Mutating an antibody Fv against an actinomycete DUF402 protein

The target is a DUF402 domain-containing protein from Actinomycetes, possibly a single domain of it: MTRWFRTYWDEEDIWFYFEVDADGWVNRQVELRGPDGIPIVAASLTEWQQAQAAGRLSQYEATYGLTAESPVQEWDGYEPHALTAAEFEDVWNRARRHLRSNH

The starting binder is an antibody Fv, with heavy (HC) and light (LC) variable domains: VH: EVQLVESGAEVKKPGSSVKVSCKASGGTFSDYAFSWVRQAPGQGLEWMGGIFPSSGEANYAQKFQGRVTITADRSTSTVYMELSGLRSEDTAVYYCARDYEDSPSSGLALWGRGTLVTVSS VL: QSVLTQPPSASGTPGQRVTISCSGSSSIFNFNAIYWYQQLPGTAPKLLIYRNSNRPSGVPDRFSGSKSGTSASLAISGLRSEDEADYYCATWRHARKAAVFGGGTKLTVL

A model of the two together, with the target as the first chain:
């Protein structure tokens, strides 16, 4: 079943927001930097795969970034804070609007 | 066939600046991300920064923030790296490199031969 | 200081399998992929492995990469004298759109 959580990366002052499938893979990811929570990543694995098939990966990654490249069961030392689907969706939509308007 | 051709070797005085060019031939320039990587004699590889020519967005390693400027000229398919306030420890070979599958997450597969910059008084 | 740590040297004999390790913090390894570069003496680096375990076209399958926890490994099977080179791990920190190289490992073939 799909689950949602966030975790803080203090070295970079980034809150990571994750949507994770039953196999532990990240489907969608948002990254907010700094005290103002400026979106820097809002990426979908499905969209990334579509961009790869279309030959538009560089533009996709420059605009939206990447999702994590290993499943969460391989992660170590993170502190998850559970989210509802609605909480994640709100953050996702706000981050996507911000990144689209900036190209 | 895609190639990266860098400008020639340079000898610079301490305190001056250097600007190295990297011309990409034989491909779509704006579809790729470009990086500058240097290597001092007998030392390891050091990423300095990179640029997405499509947007002009440049990103820098913290060590070089404030001293390095990376730009792209899409009309000439050329990326530039300018390093200011040169010191003797900036003596190195400066490489330009481009990503493999038009994705910065695919790694740097296409490299120039490198430009030696020597900083001496 | 490097956020990616490699042993400064490694060695093996022709025909053997050798591994070169790369380690780093969990914050890097959880979210980012590991890359490997080979640098033959006097040449520019060559990409061997990207996104943990993928080989670009033209890299022989005797080179393989893996990542688990906070460690990654480059494995070279069927070691040859021509494999004597410096090997660098690297990561792409997508949050900063920036790369980081490890300190490098000099591989000697005895």

Residues are numbered sequentially along each chain, without an antibody numbering scheme. All structures and binding effects here come from prediction, with no laboratory test behind them.

The site has two main parts. The HC loops meet a target helix carrying Leu57, Ser58, Glu61 and Ala62. The LC covers an aromatic patch of target Trp9, Phe16, Phe18 and Trp75, with the acidic Glu12, Glu31 and Glu69 nearby. Each mutant is built on and compared with the reference, the best design so far.

We begin with LC Ser27 to Tyr, and the predicted verdict is inconsequential. Serine hydrogen bonds to target Trp9 and Glu11. Tyrosine instead bonds to Thr7 and the Tyr8 backbone, and spreads over Trp9, Phe16 and Tyr78. The added packing may only offset the lost bonds. The reference stays.

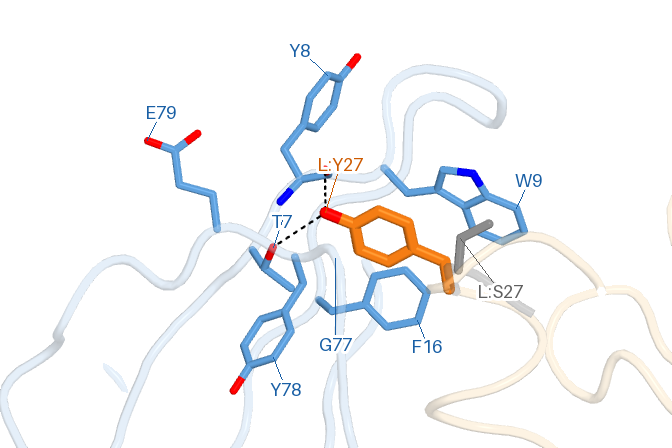
LC Ser27 to Tyr near target Thr7, Trp9, Phe16 and Tyr78, with the old side chain gray, the new one orange and target residues blue. Each close-up shows one of several predicted models, with close polar atoms joined by dashes; the text follows the consensus of the predictions, so the two can differ.

As far as predicted binding goes, combining HC Tyr32 to Ser, LC Ser27 to Arg, LC Ala33 to Val and LC His94 to Phe is strongly detrimental. The mutant has no reliable placement on the target, so its contacts cannot be read. Phenylalanine cannot keep the hydrogen bond from LC His94 to target Glu31, but any of the mutations could be responsible.

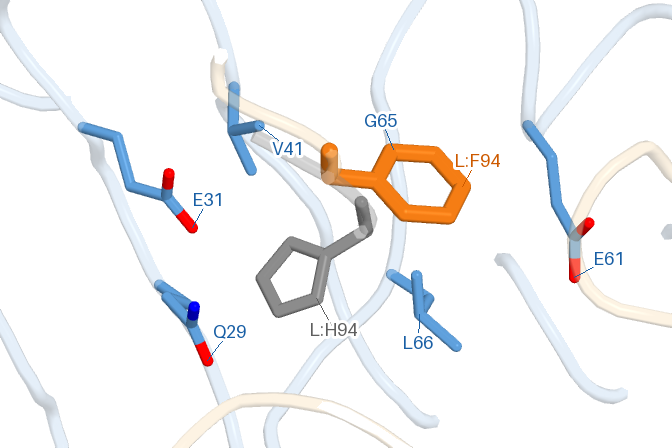
LC His94 to Phe near target Glu31, Val41, Glu61 and Leu66.

Consider HC Asp31 to Asn, which is predicted to improve binding. Both residues hydrogen bond to target Ser58 through their backbone, so the contacts do not explain the gain. Shedding a negative charge may help against an acidic target. This mutant becomes the reference.

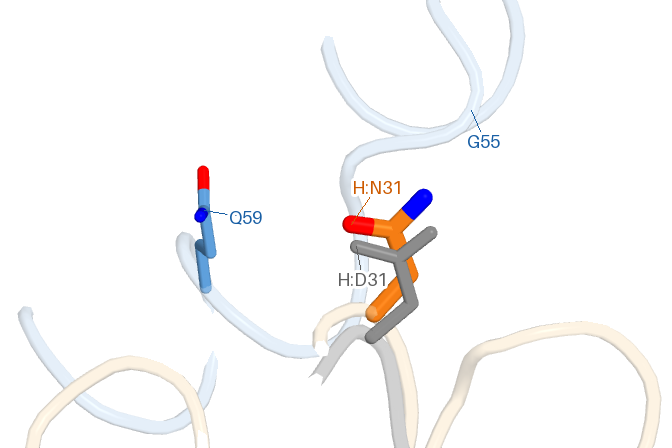
HC Asp31 to Asn near target Gly55 and Gln59.

LC Arg96 to Leu is evaluated next, and the computed call is unfavorable. Arginine forms a salt bridge with target Glu12, while lying close to the like charge of target Arg33. Leucine only rests against Glu12. A greasy side chain may suit these charged neighbors poorly, which need not mean that a positive charge is required. Arginine stays.

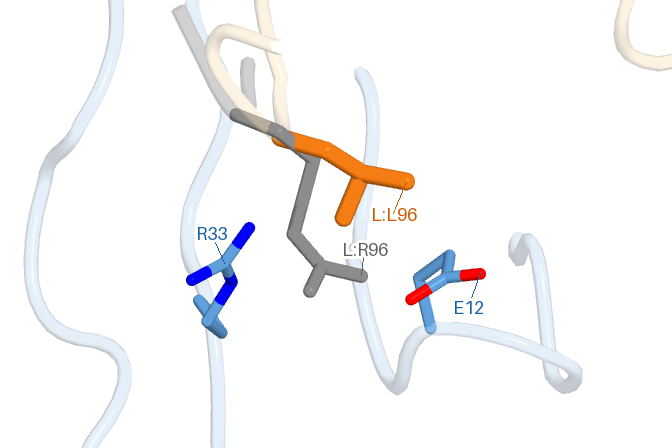
LC Arg96 to Leu near target Glu12 and Arg33.

For LC Arg51 to Met, the predicted verdict is detrimental. Arginine lies against target Trp48 and pairs with Glu69, whereas methionine keeps only nonpolar contact with Glu69. HC Ser103 also loses its hold on target Leu57 and Glu61. Arginine probably fits because it serves both an aromatic and an acidic neighbor, and it is retained.

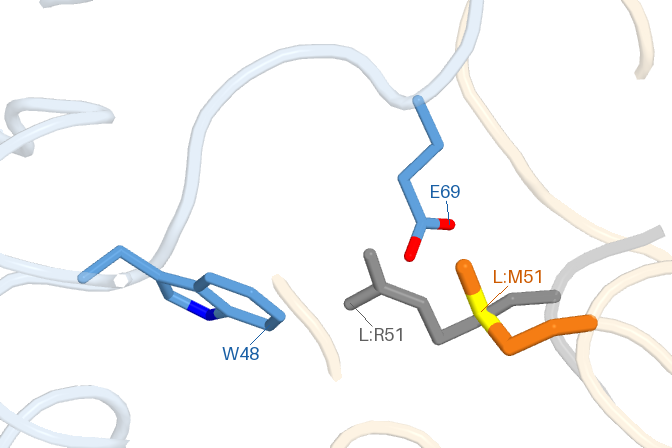
LC Arg51 to Met near target Trp48 and Glu69.

The next mutant joins HC Ser55 to Phe, HC Pro104 to Ser, LC Asn30 to Ser and LC Arg96 to His, and for modelled binding the set is beneficial. HC Phe55 reaches target Ala62, Thr63 and His103, where serine had no lasting contact. HC Ser104 gives up proline's packing on target Ser58 and Glu61. LC Ser30 keeps most of asparagine's contacts around target Trp75, and LC His96 trades the Glu12 salt bridge for a hydrogen bond to target Arg33. The binder shifts, bringing HC Tyr100 onto target Leu57. No mutation can be credited alone, and all four enter the reference.

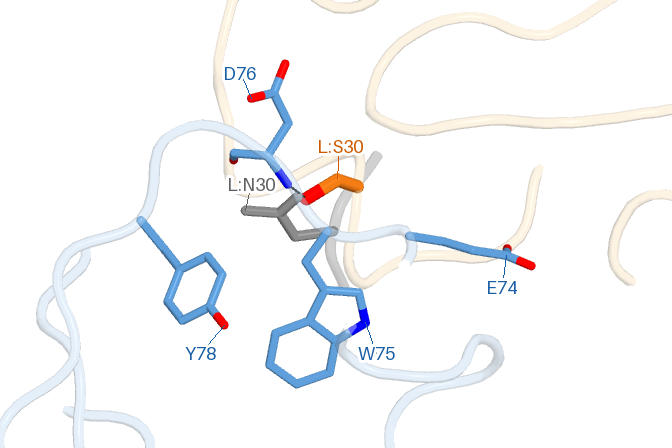
LC Asn30 to Ser near target Glu74, Trp75, Asp76 and Tyr78.

Take HC Tyr100 to Leu, which is expected to worsen binding. Tyrosine lies across target Leu57, Ser58 and Glu61 and hydrogen bonds to Glu61. Leucine makes no persistent contact, presumably lacking both the reach and the polar tip. Tyrosine stays.

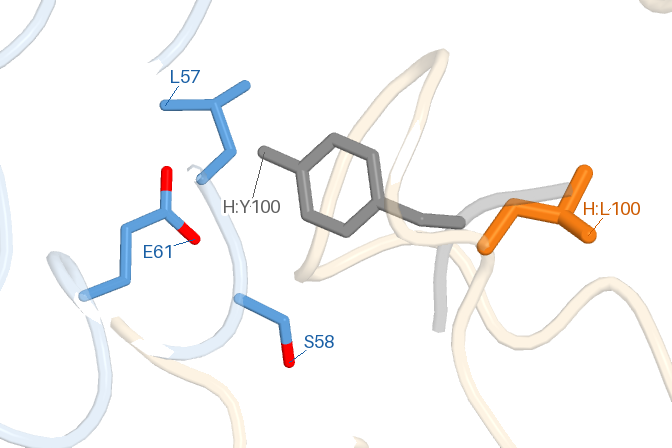
HC Tyr100 to Leu near target Leu57, Ser58 and Glu61.

When HC Phe52 to Asn is evaluated, the predicted call is strongly unfavorable. The ring covers target Ser58, Gln59 and Ala62, while asparagine just grazes Ser58. HC Phe55 and Tyr100 lose packing too, suggesting that this ring helps seat its neighbors on the helix. The reference is unchanged.

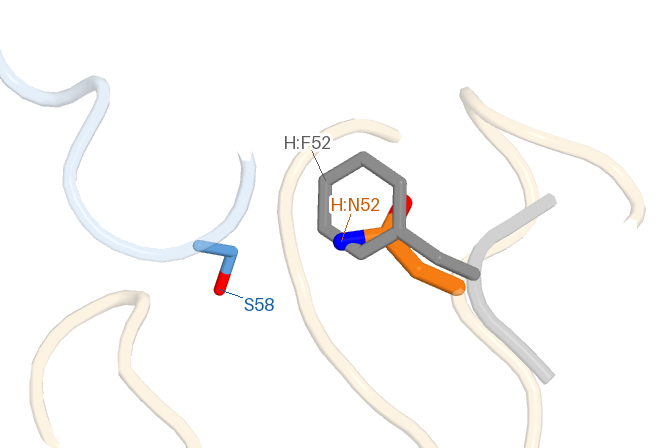
HC Phe52 to Asn near target Ser58, with the old binder laid onto the new pose.

For HC Phe55 to Leu, the computed verdict is strongly detrimental. Leucine touches the same target Ala62, Thr63 and His103, so the local contacts do not explain the loss. The binder does move, however, and HC Tyr100 leaves target Leu57 and Ser58. The broad ring may help hold the pose, and it is kept.

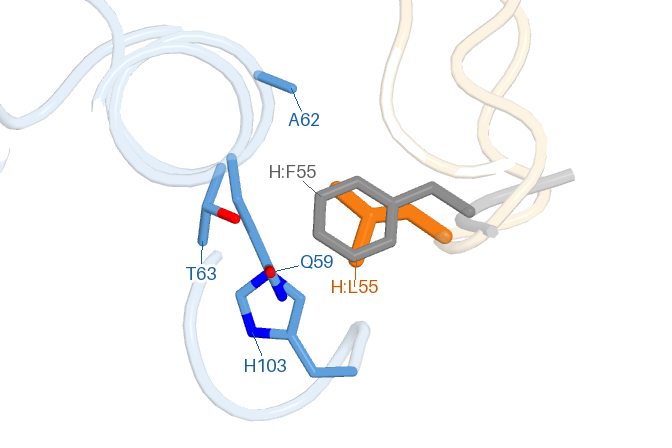
HC Phe55 to Leu near target Gln59, Ala62, Thr63 and His103.

In terms of predicted binding, HC Ser104 to Arg is strongly detrimental. Serine has no stable target contact, and arginine merely brushes target Leu57. Meanwhile HC Phe55 loses target Thr63 and HC Tyr100 loses Leu57. A long, charged side chain may disturb this loop, even at a position that scarcely meets the target. Serine remains.

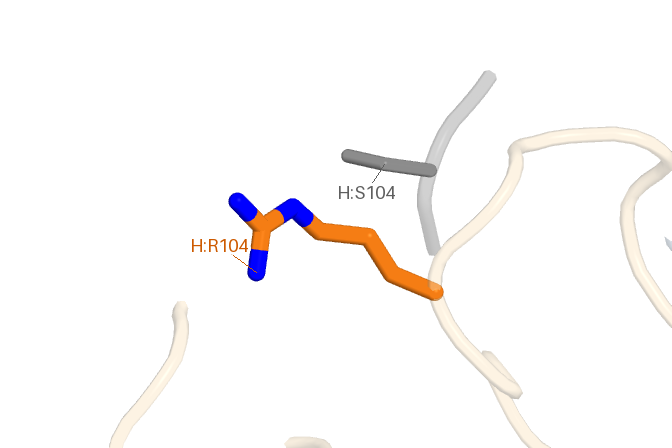
HC Ser104 to Arg, with the old binder laid onto the new pose and no target residue close enough to draw.

Consider HC Phe52 to Leu, HC Leu108 to Ile, LC Arg93 to Asp and LC His94 to Asp, which together are predicted to worsen binding greatly. No trustworthy pose emerges. The set removes the HC Phe52 ring and puts an acid where LC His94 bonded to target Glu31. Lost packing and charge repulsion are both plausible causes, and the set is discarded.

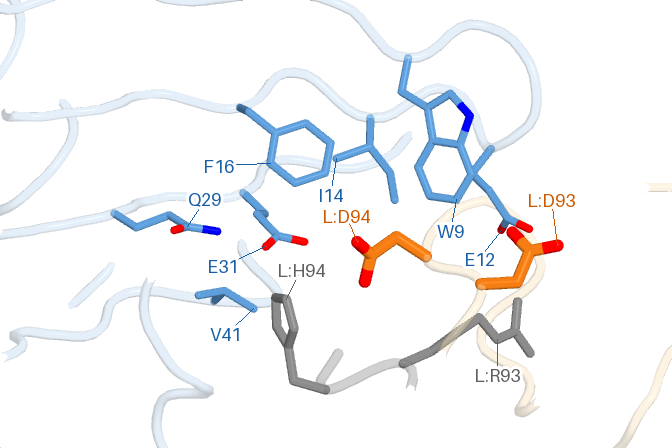
LC His94 to Asp and LC Arg93 to Asp near target Trp9, Glu12 and Glu31, with the mutant laid onto the earlier pose.

HC Tyr32 to Leu, HC Asp99 to Pro, LC Ser26 to Asn and LC Phe31 to Arg are evaluated together, and the modelled call is strongly unfavorable. Both HC positions lose most of their contact with target Ser58, and LC residue 26 moves from target Trp9 to Asp76. LC Arg31 keeps target Phe16 and the backbone bond to Glu69, but gives up Thr7, Phe18 and Trp75. A charge may sit badly in this aromatic patch, though the pose shifts and the causes are mixed. None is kept.

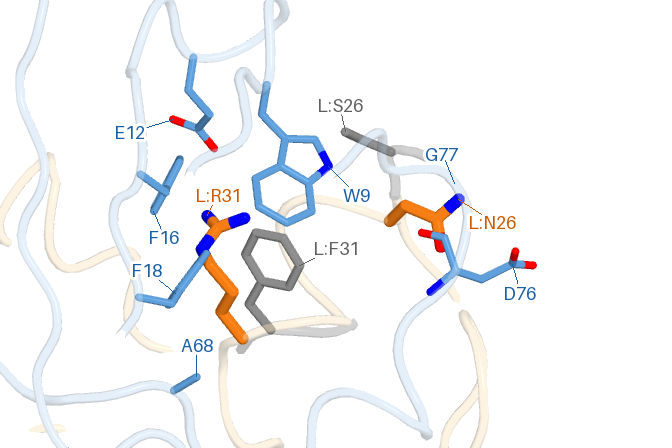
LC Phe31 to Arg and LC Ser26 to Asn near target Trp9, Phe16, Phe18 and Asp76.

For HC Phe52 to Leu alone, the predicted verdict is strongly detrimental. Leucine retains target Ser58 but loses Gln59 and Ala62, and HC Tyr100 again leaves target Leu57. Taken with the asparagine mutant, this suggests that the position needs the ring's size and shape, beyond mere hydrophobicity. Phenylalanine stays.

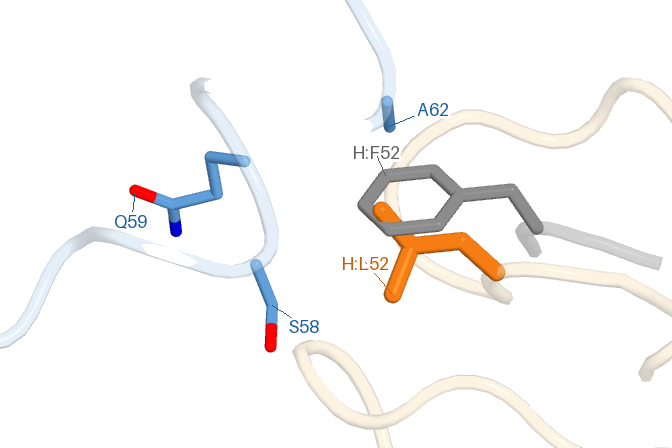
HC Phe52 to Leu near target Ser58, Gln59 and Ala62.

As for HC Phe52 to Thr with HC Tyr100 to Lys, LC Ser27 to Gln and LC Tyr35 to Lys, the expected effect on binding is strongly detrimental. HC Thr52 reaches only target Ser58, neither lysine holds a contact, and LC residue 27 moves from target Gly77 to Trp9 as the binder shifts. Losing two rings from the helix fits the earlier single mutants, although blame cannot be divided. The reference stands.

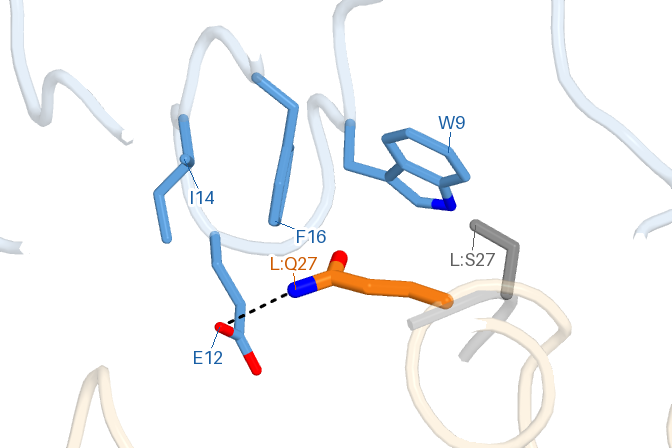
LC Ser27 to Gln near target Trp9, Glu12, Ile14 and Phe16, with the old binder laid onto the new pose.

Now take LC His96 to Pro, which is predicted to improve binding. The hydrogen bond to target Arg33 disappears, and proline has no regular contact of its own. Nearby, LC His94 gains a hydrogen bond to target Glu61 and LC Lys97 settles against it, while LC Ser2 bonds to target Glu11. Proline restricts the backbone and may thereby position its neighbors, a benefit leucine would not offer. This becomes the reference.

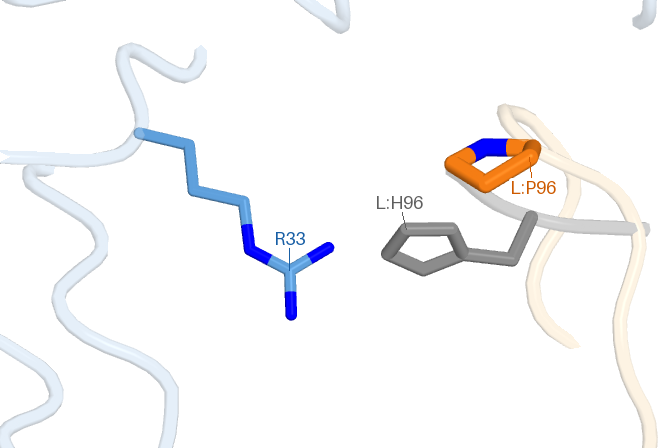
LC His96 to Pro near target Arg33.

HC Phe55 to Leu, HC Tyr100 to His, LC Ile28 to Phe and LC Phe31 to Tyr are evaluated as a set, and the predicted call is strongly unfavorable. HC Leu55 loses target Thr63, and HC His100 loses all of tyrosine's contacts. LC Phe28 adds target Thr7, while LC Tyr31 gains Ala68 but loses Thr7, Phe18 and Tyr78. The Leu55 mutation was already costly alone, so the LC mutations cannot be judged separately. The set is dropped.

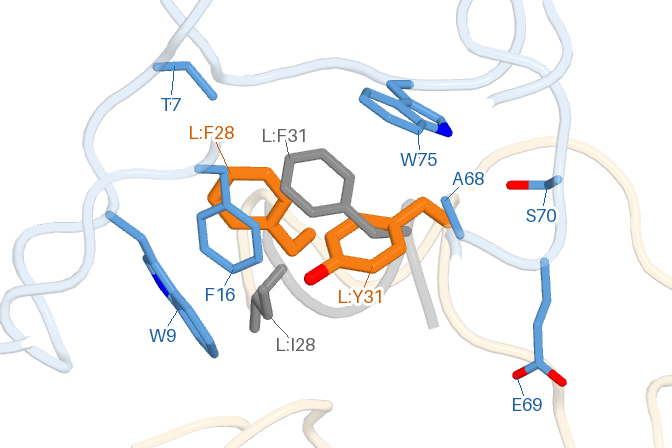
LC Phe31 to Tyr and LC Ile28 to Phe near target Thr7, Trp9, Phe16 and Trp75.

The best design overall carries HC Asn31, Phe55 and Ser104 with LC Ser30 and Pro96. It has a confidently modelled interface and is predicted to bind far better than the start.

Its sequence is: VH: EVQLVESGAEVKKPGSSVKVSCKASGGTFSNYAFSWVRQAPGQGLEWMGGIFPSFGEANYAQKFQGRVTITADRSTSTVYMELSGLRSEDTAVYYCARDYEDSSSSGLALWGRGTLVTVSS VL: QSVLTQPPSASGTPGQRVTISCSGSSSIFSFNAIYWYQQLPGTAPKLLIYRNSNRPSGVPDRFSGSKSGTSASLAISGLRSEDEADYYCATWRHAPKAAVFGGGTKLTVL

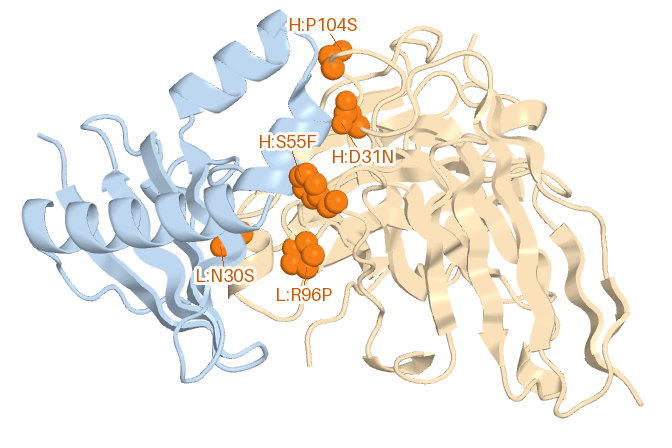
The final complex, with the target pale blue, the binder pale orange and side chains that differ from the start as orange spheres.

The predictions favor aromatic rings along the target helix from Leu57 to Thr63: phenylalanine at HC 52 and 55, and tyrosine at HC 100, where it also bonds to target Glu61. On the target's aromatic patch, the models place LC Phe31 and Ile28, though neither is tested alone. They favor arginine at LC 51 beside target Trp48, neutral asparagine at HC 31, and proline at LC 96, with LC His94 and Lys97 meeting target Glu61.

They argue against replacing those HC rings with smaller side chains, even leucine, and against arginine at HC 104, methionine at LC 51 and leucine at LC 96. Throughout, extra contacts at one position appear to matter less than keeping the HC rings seated together on the helix.